# Mutating a minibinder against a tail fiber assembly protein

The target is a tail fiber assembly protein from Morganellaceae, or possibly one domain of it.

Target sequence: MQLNNFKRYEPENPPDEIKVQYFISEDGTDFYESFNSFTMKYKIGFDENDFVRTMSDDISAIYPDRLSIVDIETLPNDFDINEKWVYKNGKITRYKLTKNELIQQAEQNKFLLMDSANIVINPLQEAVDLDIANEDKKIKLTEWRKYRVLLNRVDVSTALDIEWPQKPV

Starting binder sequence: MEKIIKEFKEQLFEILKKKGSKEEFIKKYEKALNSTVKKLKKLFKNKDEYSDEEIKGILQNVAKKFAREYKEKQ

Backbone model:
């Protein structure tokens, strides 16, 4: 059973007295009316790009907004919802990042590490500049500045086997 | 998450009382809902990124599933 591209809607005569979220599929099927149609063991929610976003054995545990829902009897032996999976034509397969996506992921990591280093360095540098830093602060500043220099020199263009410098203690 | 679950339950049972639902139905519904909520708390803890709106939506889905199953057994 598969119902595609659920979205929020308001039925003309909502039967519930409490405010309840309603969802309708692209073919006009109400989500709540579809519950008995999903008879296979696993219910999978996937988005417009075919990425698996949710999985449950209980259809009511799925938030279907902006998802297509399909049932399936078996999952890959190594299935993990916290990893990136694609649903297509009855099959769930691992999403493989392209070289460019790996480079972008590494660039983002370098940026976050640089930003974290600056958060530590900036107040230490100010304390040294104002001549109010103790010796431990001066040592810490030197070690973090060395780390930041090494971090800035990291080449992410290889996409794989990137050697990140170790953060100072 | 505990606050959202508590508020949802209070709101739901208040509505059931106002509708004049039978006490025996309210007791059965409360028992089944509490059992399901216990399972859902484990799910929500394992996935810390559920929004408040998504939590409410899932609780509503569970409540509607139970109400439908009860009605079909009548």
């Amino acid at each position: 059973m598969q119902l595609n591209n659920f979205k929020r809607y308001e039925p003309e005569n909502p039967p519930d007295e409490i405010k309840v979220q309603y969802f309708i599929s692209e073919d006009g099927t109400d989500f709540y009316e579809s519950f008995n149609s999903f008879t296979m063991k696993y219910k999978i929610g996937f988005d417009e790009n075919d990425f698996v976003r949710t999985m449950s054995d209980d259809i009511s545990a799925i938030y279907p907004d902006r998802l297509s829902i399909v049932d399936i009897e078996t999952l890959p032996n190594d299935f993990d919802i916290n990893e990136k999976w694609v649903y297509k034509n009855g099959k769930i397969t691992r999403y493989k990042l392209t070289k460019n996506e790996l480079i972008q992921q590494a660039e983002q990591n370098k940026f976050l590490l640089m930003d974290s280093a600056n958060i530590v360095i900036n107040p230490l540098q100010e304390a040294v500049d104002l001549d109010i830093a103790n010796e431990d602060k001066k040592i810490k500043l030197t070690e973090w500045r060395k780390y930041r220099v090494l971090l800035n020199r990291v080449d992410v263009s290889t996409a794989l086997d990137i050697e990140w410098p170790q953060k100072p203690v | 998450m505990e606050k959202i679950i508590k508020e949802f339950k209070e709101q739901l049972f208040e509505i059931l009382k106002k509708k004049g639902s039978k006490e025996e139905f309210i007791k059965k519904y409360e028992k089944a809902l509490n059992s399901t909520v216990k399972k859902l708390k484990k799910l929500f803890k394992n996935k810390d990124e559920y929004s408040d709106e998504e939590i409410k939506g899932i609780l509503q889905n569970v409540a509607k599933k139970f109400a439908r199953e009860y009605k079909e057994k009548q």

All structures and binding outcomes here are computed predictions, not laboratory measurements.

1. The first candidate carries Gln60Leu and Arg68Phe, both in the binder's third helix. Once they are made, the binder is predicted to grip the target far more loosely than the parent sequence does. In the parent, Gln60 hydrogen-bonds to the backbone of target Lys19 and Gln21, and Arg68 to that of target Tyr32. Neither new side chain can form such bonds, and the candidate cannot be placed reliably on the target. Both mutations are dropped.

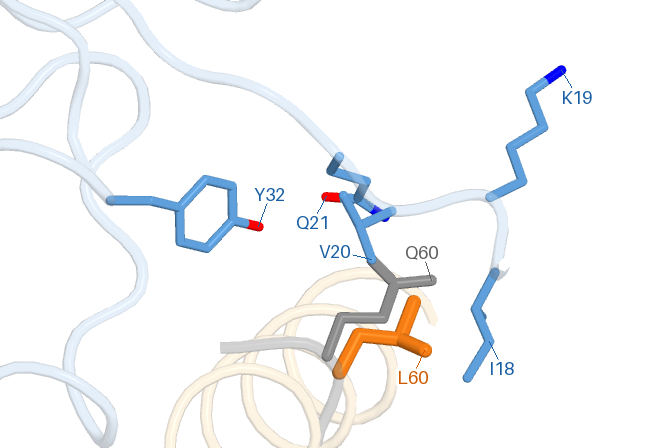
Gln60Leu near target Lys19, Val20 and Gln21, with the old side chain gray, the new one orange and target residues blue. In every panel, a dashed line is a polar contact in that particular model; the description keeps to bonds found in a majority of the models.

2. Leu43Gln in the second helix is paired with Glu49Gln in the following loop. According to the prediction, they make the binder better at holding the target. Leu43 only grazes target Ala61, whereas Gln43 hydrogen-bonds to the backbone of target Met55. Position 49 has no lasting contact in either form. The new bond is a plausible cause, though removing a negative charge may also matter. This candidate becomes the parent sequence.

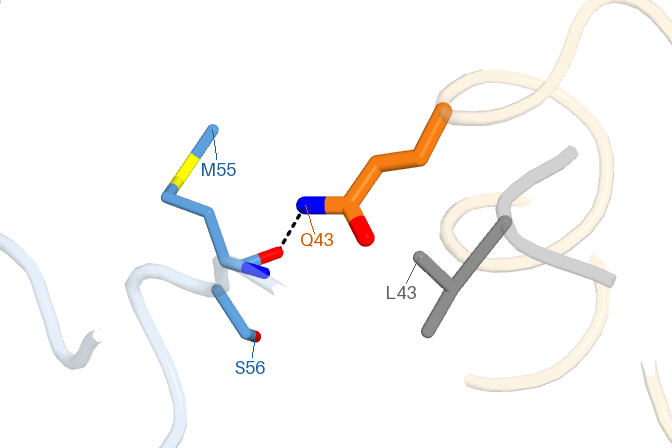
Leu43Gln near target Met55 and Ser56, with the old binder laid onto the new pose.

3. Next come Phe44Leu, in the loop after the second helix, and Glu53Lys, in the third helix. Their predicted effect on binding is strongly negative. The parent's Phe44 rests against target Ile81, and its Glu53 hydrogen-bonds to target Gln21. The candidate has no dependable binding position. Lysine may be unwelcome near target Arg8, which pairs with Glu53 in the starting design. Neither mutation is kept.

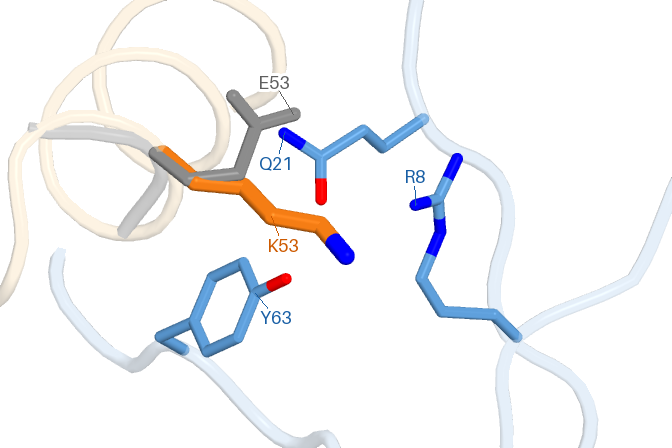
Glu53Lys with target Arg8, Gln21 and Tyr63.

4. Lys65His, in the third helix, greatly weakens predicted binding. Histidine still lies against target Phe35 and Ser60, as lysine does, but the salt bridge to target Asp58 disappears. Lysine offers both a hydrocarbon stem and a charged tip, and the shorter, mostly neutral histidine seems to replace only the stem. Lys65 stays.

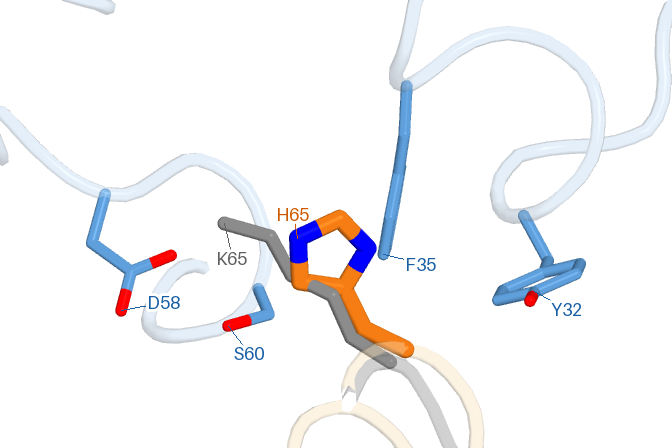
Lys65His with target Phe35, Asp58 and Ser60.

5. With Gln43Ser and Glu53Ser in place, the binder is expected to hold on much more loosely than the parent sequence. Serine is probably too short to reproduce the reach of Gln43 to the target's Met55 backbone, or of Glu53 to target Gln21. No trustworthy complex emerges, so the loss cannot be traced to either position. The parent is retained.

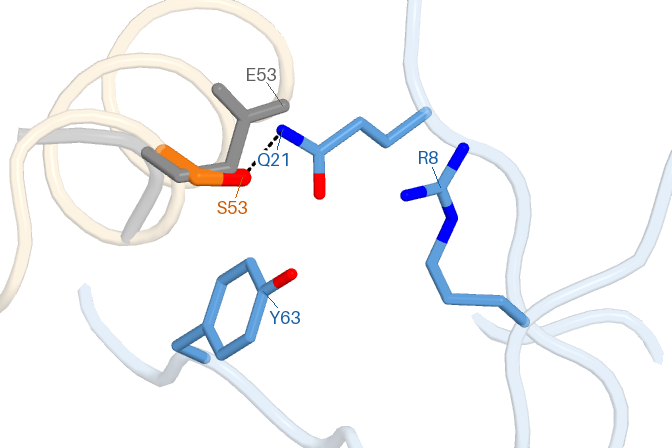
Glu53Ser with target Arg8, Gln21 and Tyr63.

6. Lys64Ile and Arg68Lys, late in the third helix, make the binder worse at holding the target, according to the prediction. Ile64 still touches target Tyr32 but loses the parent's backbone hydrogen bond to it and the salt bridge to target Asp16. Lys68 stays against Tyr32 and adds a salt bridge to target Glu33. Isoleucine, branched close to the backbone, may fit less well than a flexible chain. The pair is discarded.

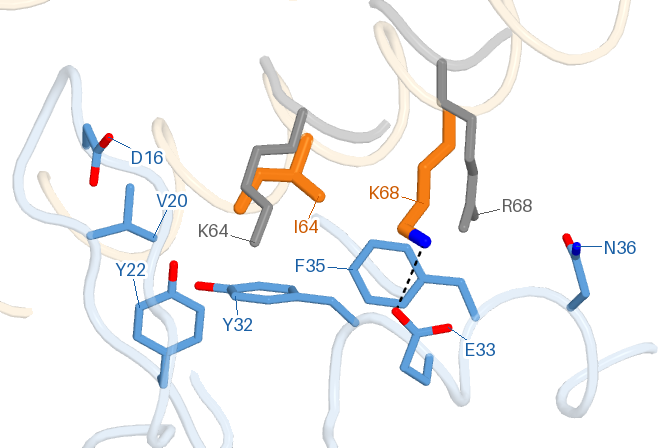
Lys64Ile and Arg68Lys with target Asp16, Tyr32 and Glu33.

7. This candidate combines Lys39Leu in the second helix with Lys65Tyr. The computed effect on binding is severely negative. The parent's Lys39 and Lys65 form salt bridges with target Asp57 and Asp58, respectively, and without them the binder finds no convincing position. As with Lys65His, the result suggests that this acidic patch favors positive partners. Both lysines stay.

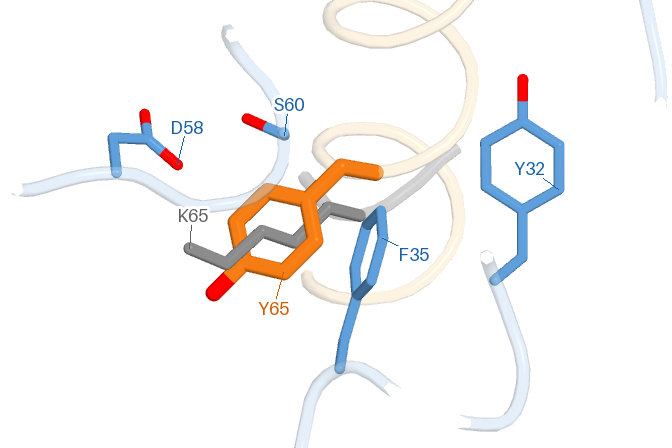
Lys65Tyr with target Phe35, Asp58 and Ser60.

8. Glu54Val and Arg68Ile, at opposite ends of the third helix's binding face, weaken binding in the model. Val54 touches target Tyr63 just as glutamate does. Arg68 lies against target Tyr32, but Ile68 only brushes it and target Phe35, and binder Lys64 loses its backbone bond to Tyr32. The helix may sit less snugly, although binder Asn61 gains hydrogen bonds. Neither mutation is carried forward.

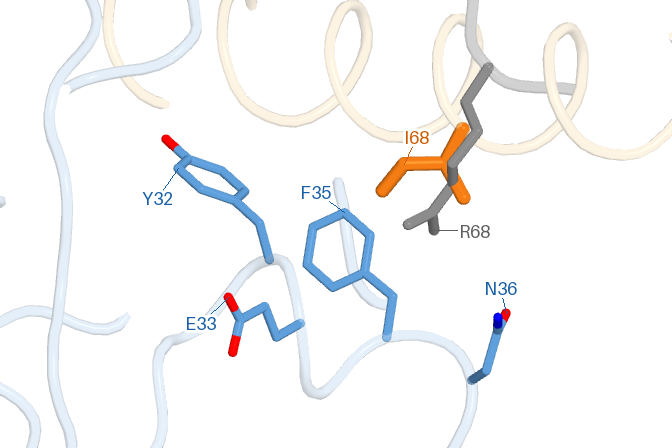
Arg68Ile with target Tyr32, Glu33 and Phe35.

9. When Phe44Leu is made alone, the predicted grip is looser than that of the parent sequence. Phenylalanine reaches target Ile81, while the smaller leucine makes no sustained contact, so the ring appears to supply useful nonpolar surface. The loss is milder than in candidate 3, which suggests that Glu53Lys adds damage there. Phe44 stays.

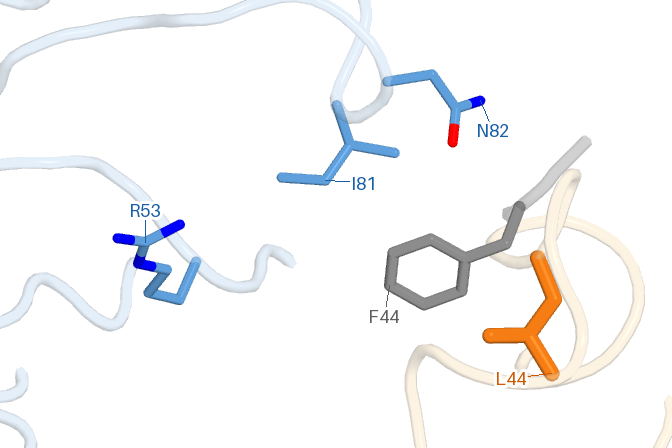
Phe44Leu with target Arg53, Ile81 and Asn82.

10. According to the prediction, Gln60Ala with Arg68Ile leaves the binder less able to hold the target. Ala60 keeps the contact with target Val20 but cannot hydrogen-bond to the backbone of target Gln21. Ile68 remains against target Tyr32, while binder Lys64 again loses its backbone bond there. Since Arg68Ile also appears in candidate 8, the missing glutamine need not be the whole cause. The parent is unchanged.

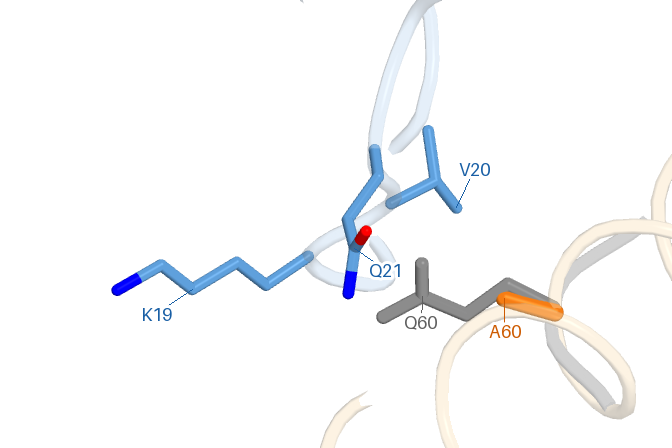
Gln60Ala with target Lys19, Val20 and Gln21.

11. The loop mutation Lys45Asn comes with Glu54Met, and their predicted effect on binding is strongly negative. The parent's Lys45 forms a salt bridge with target Asp80 and touches target Asn82, whereas the shorter, neutral asparagine holds neither. Met54 preserves the contact with target Tyr63. The lost bridge is the visible difference, but removing the charge at binder position 54 could also contribute. Both mutations are dropped.

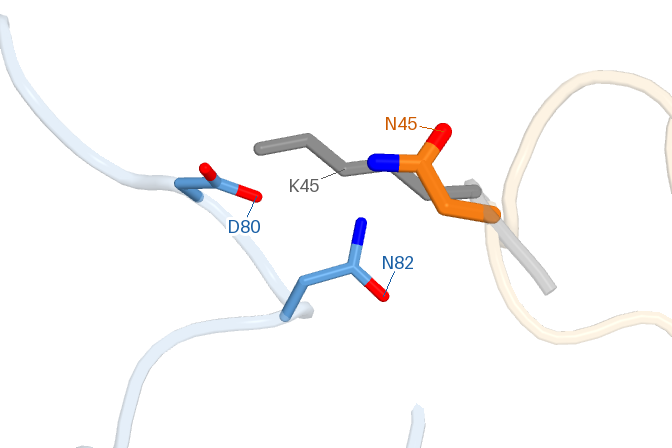
Lys45Asn with target Asp80 and Asn82.

12. Ile26Leu, in the second helix, strengthens predicted binding. Isoleucine has no persistent target contact, and leucine only skims target Glu17 and Ile18. Elsewhere, binder Tyr29 meets target Ile18 and binder Lys9 forms a salt bridge with target Asp58. Binder Glu53 loses some contact with target Gln21, and binder Glu2 approaches the like-charged target Asp57. The benefit is probably indirect, with leucine's shape letting the helices settle differently. This is the new parent sequence.

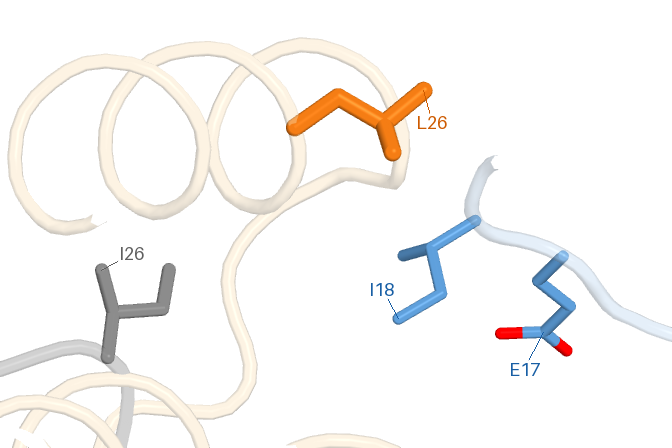
Ile26Leu near target Glu17 and Ile18, with the old binder laid onto the new pose.

13. Once Tyr29Met and Ile58Leu are made, in the second and third helices, the binder is expected to grip far more loosely than the parent. Met29 gives up tyrosine's contact with target Ile18. Leu58 keeps isoleucine's contacts with target Ala61 and Tyr63 and adds target Ile62, but the binder shifts and its Lys9 parts from target Asp58. Despite new salt bridges elsewhere, the original shapes seem to seat it better, and both are retained.

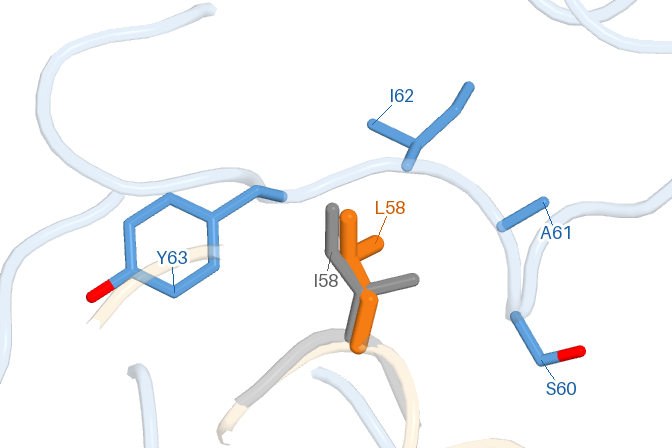
Ile58Leu with target Ala61, Ile62 and Tyr63.

14. Leu26Ala and Glu54Gln make the binder much worse at holding the target, according to the model. Gln54 still touches target Tyr63, but Ala26 no longer reaches the target, and the contacts of binder Tyr29 and Lys9 that arrived with Leu26 vanish. Leucine's bulk may support that arrangement, though the lost charge at position 54 is again a possible contributor. The parent stands.

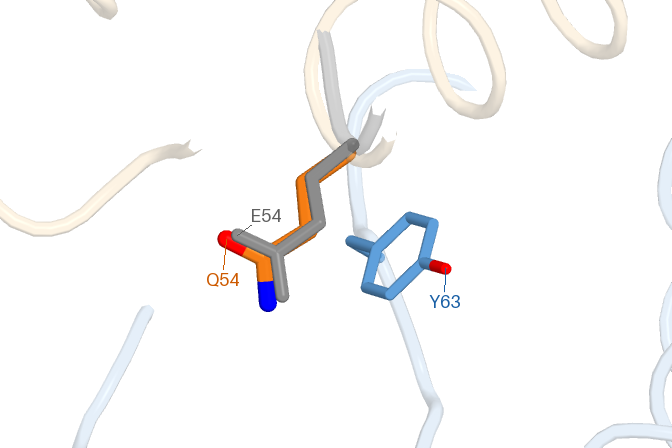
Glu54Gln beside target Tyr63.

15. Gln60Phe and Val62Tyr put aromatic rings on the third helix, and the predicted effect on binding is negative. Phe60 covers target Lys19, Val20 and Gln21 but loses glutamine's bond to the Lys19 backbone. Tyr62 retains valine's contacts with target Ser60 and Ala61 and hydrogen-bonds to target Asp58. The binder moves, however, and its Lys9 loses the bridge to Asp58. The rings may be too bulky for the parent's fit, and neither is kept.

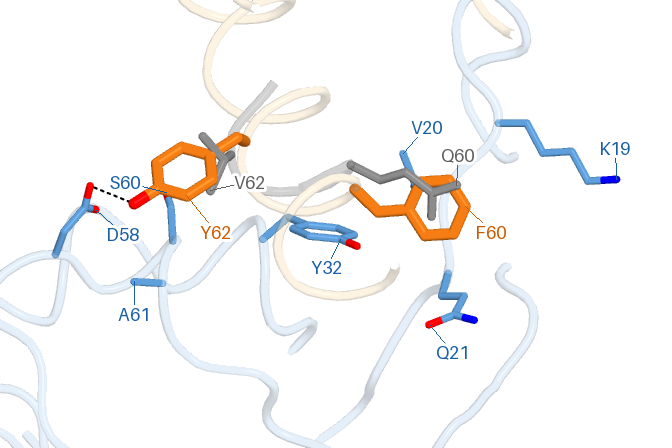
Gln60Phe and Val62Tyr with target Lys19, Val20, Asp58 and Ser60.

16. Gly57Thr and Asn61Leu, a turn apart in the third helix, sharply weaken computed binding. Glycine makes only faint contact with target Gln21 and Tyr63, while threonine presses against target Phe23 and Tyr63. Leu61 meets target Phe31 but gives up asparagine's hydrogen bond to the target's Gln21 backbone. Leucine may leave backbone polar groups without a partner, or threonine may crowd the site. The pair is dropped.

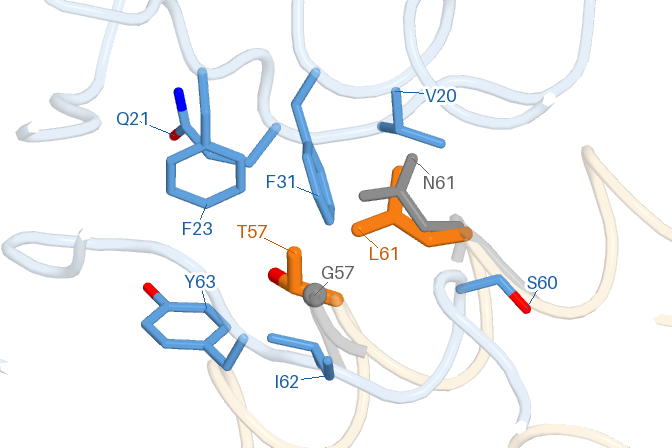
Asn61Leu and Gly57Thr with target Gln21, Phe23, Phe31 and Tyr63.

17. With Lys64Met and Arg68Asp, the binder is predicted to grip about as tightly as the parent sequence. Met64 loses the salt bridge to target Asp16 but keeps the contacts with target Val20 and Tyr32, including the backbone bond. Asp68 hydrogen-bonds to Tyr32, where arginine lies against it. Read with candidate 6, this suggests that engaging Tyr32 matters more than positive charge at these positions. The parent is retained.

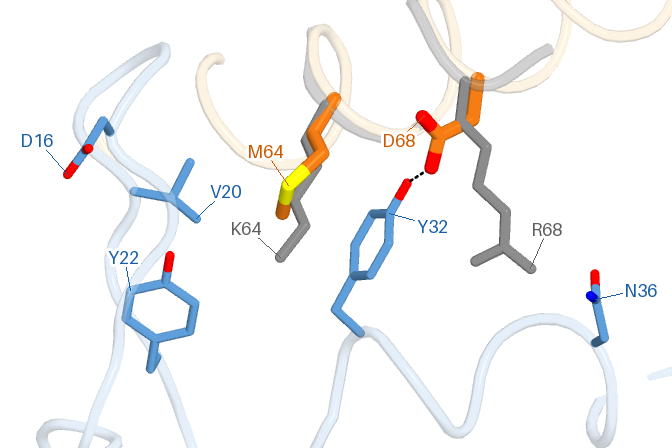
Lys64Met and Arg68Asp with target Asp16, Val20 and Tyr32.

18. According to the prediction, Gly57Ala and Asn61Gln improve the binder's hold on the target. Alanine's methyl group turns glycine's faint contacts with target Gln21 and Tyr63 into firm ones. Gln61 gives up the bond to the Gln21 backbone, but nestles against target Phe31, Tyr32 and Ser60 and hydrogen-bonds to the backbone of target Ser60 and Ile62. Unlike leucine, glutamine offers both packing and a polar tip, while alanine also favors a helix. Either mutation may drive the gain, and both are kept.

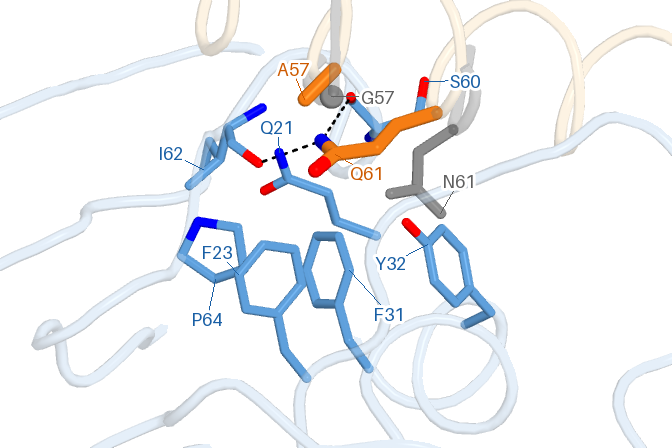
Asn61Gln and Gly57Ala with target Gln21, Phe31, Tyr32, Ser60, Ile62 and Tyr63.

Candidate 18 is the best design overall. It carries Ile26Leu, Leu43Gln, Glu49Gln, Gly57Ala and Asn61Gln, has a confidently modelled interface, and is predicted to bind far better than the starting design.

Final binder sequence: MEKIIKEFKEQLFEILKKKGSKEEFLKKYEKALNSTVKKLKKQFKNKDQYSDEEIKAILQQVAKKFAREYKEKQ

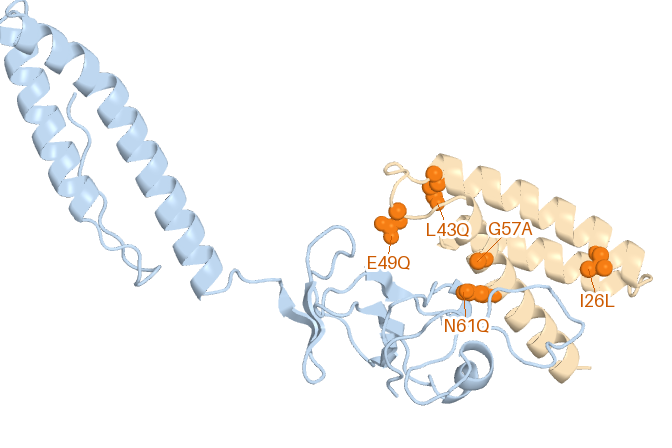
The final complex, with the target pale blue, the binder pale orange and side chains that differ from the start as orange spheres.

The predictions favor a binder whose third helix carries most of the interface. They favor a small residue at binder position 57, against target Gln21 and Tyr63, and compact nonpolar Ile58 and Val62 beside target Ala61. At binder position 61 they favor glutamine, which fits against target Phe31 and Tyr32 while bonding to the backbone of target Ser60 and Ile62. Binder position 65 needs a long, positive side chain to cross target Phe35 and reach target Asp58. Positions 64 and 68 tolerate a change of charge when made together, apparently provided that target Tyr32 stays well engaged.

Outside that helix, the predictions favor binder Leu26, with the rings of Phe25 and Tyr29 against target Ile18, and binder Lys9 paired with target Asp58. They also support keeping binder Gln43, Phe44, Lys45, Glu53, Glu54 and Gln60, although the evidence comes mostly from paired mutations and only the last two remain in steady contact in the final complex. The changes they disfavor are removing lysines that face the target's Asp57, Asp58 and Asp80, adding bulky rings in the middle of the third helix, and trading hydrogen bonds to the target's backbone for nonpolar contact alone.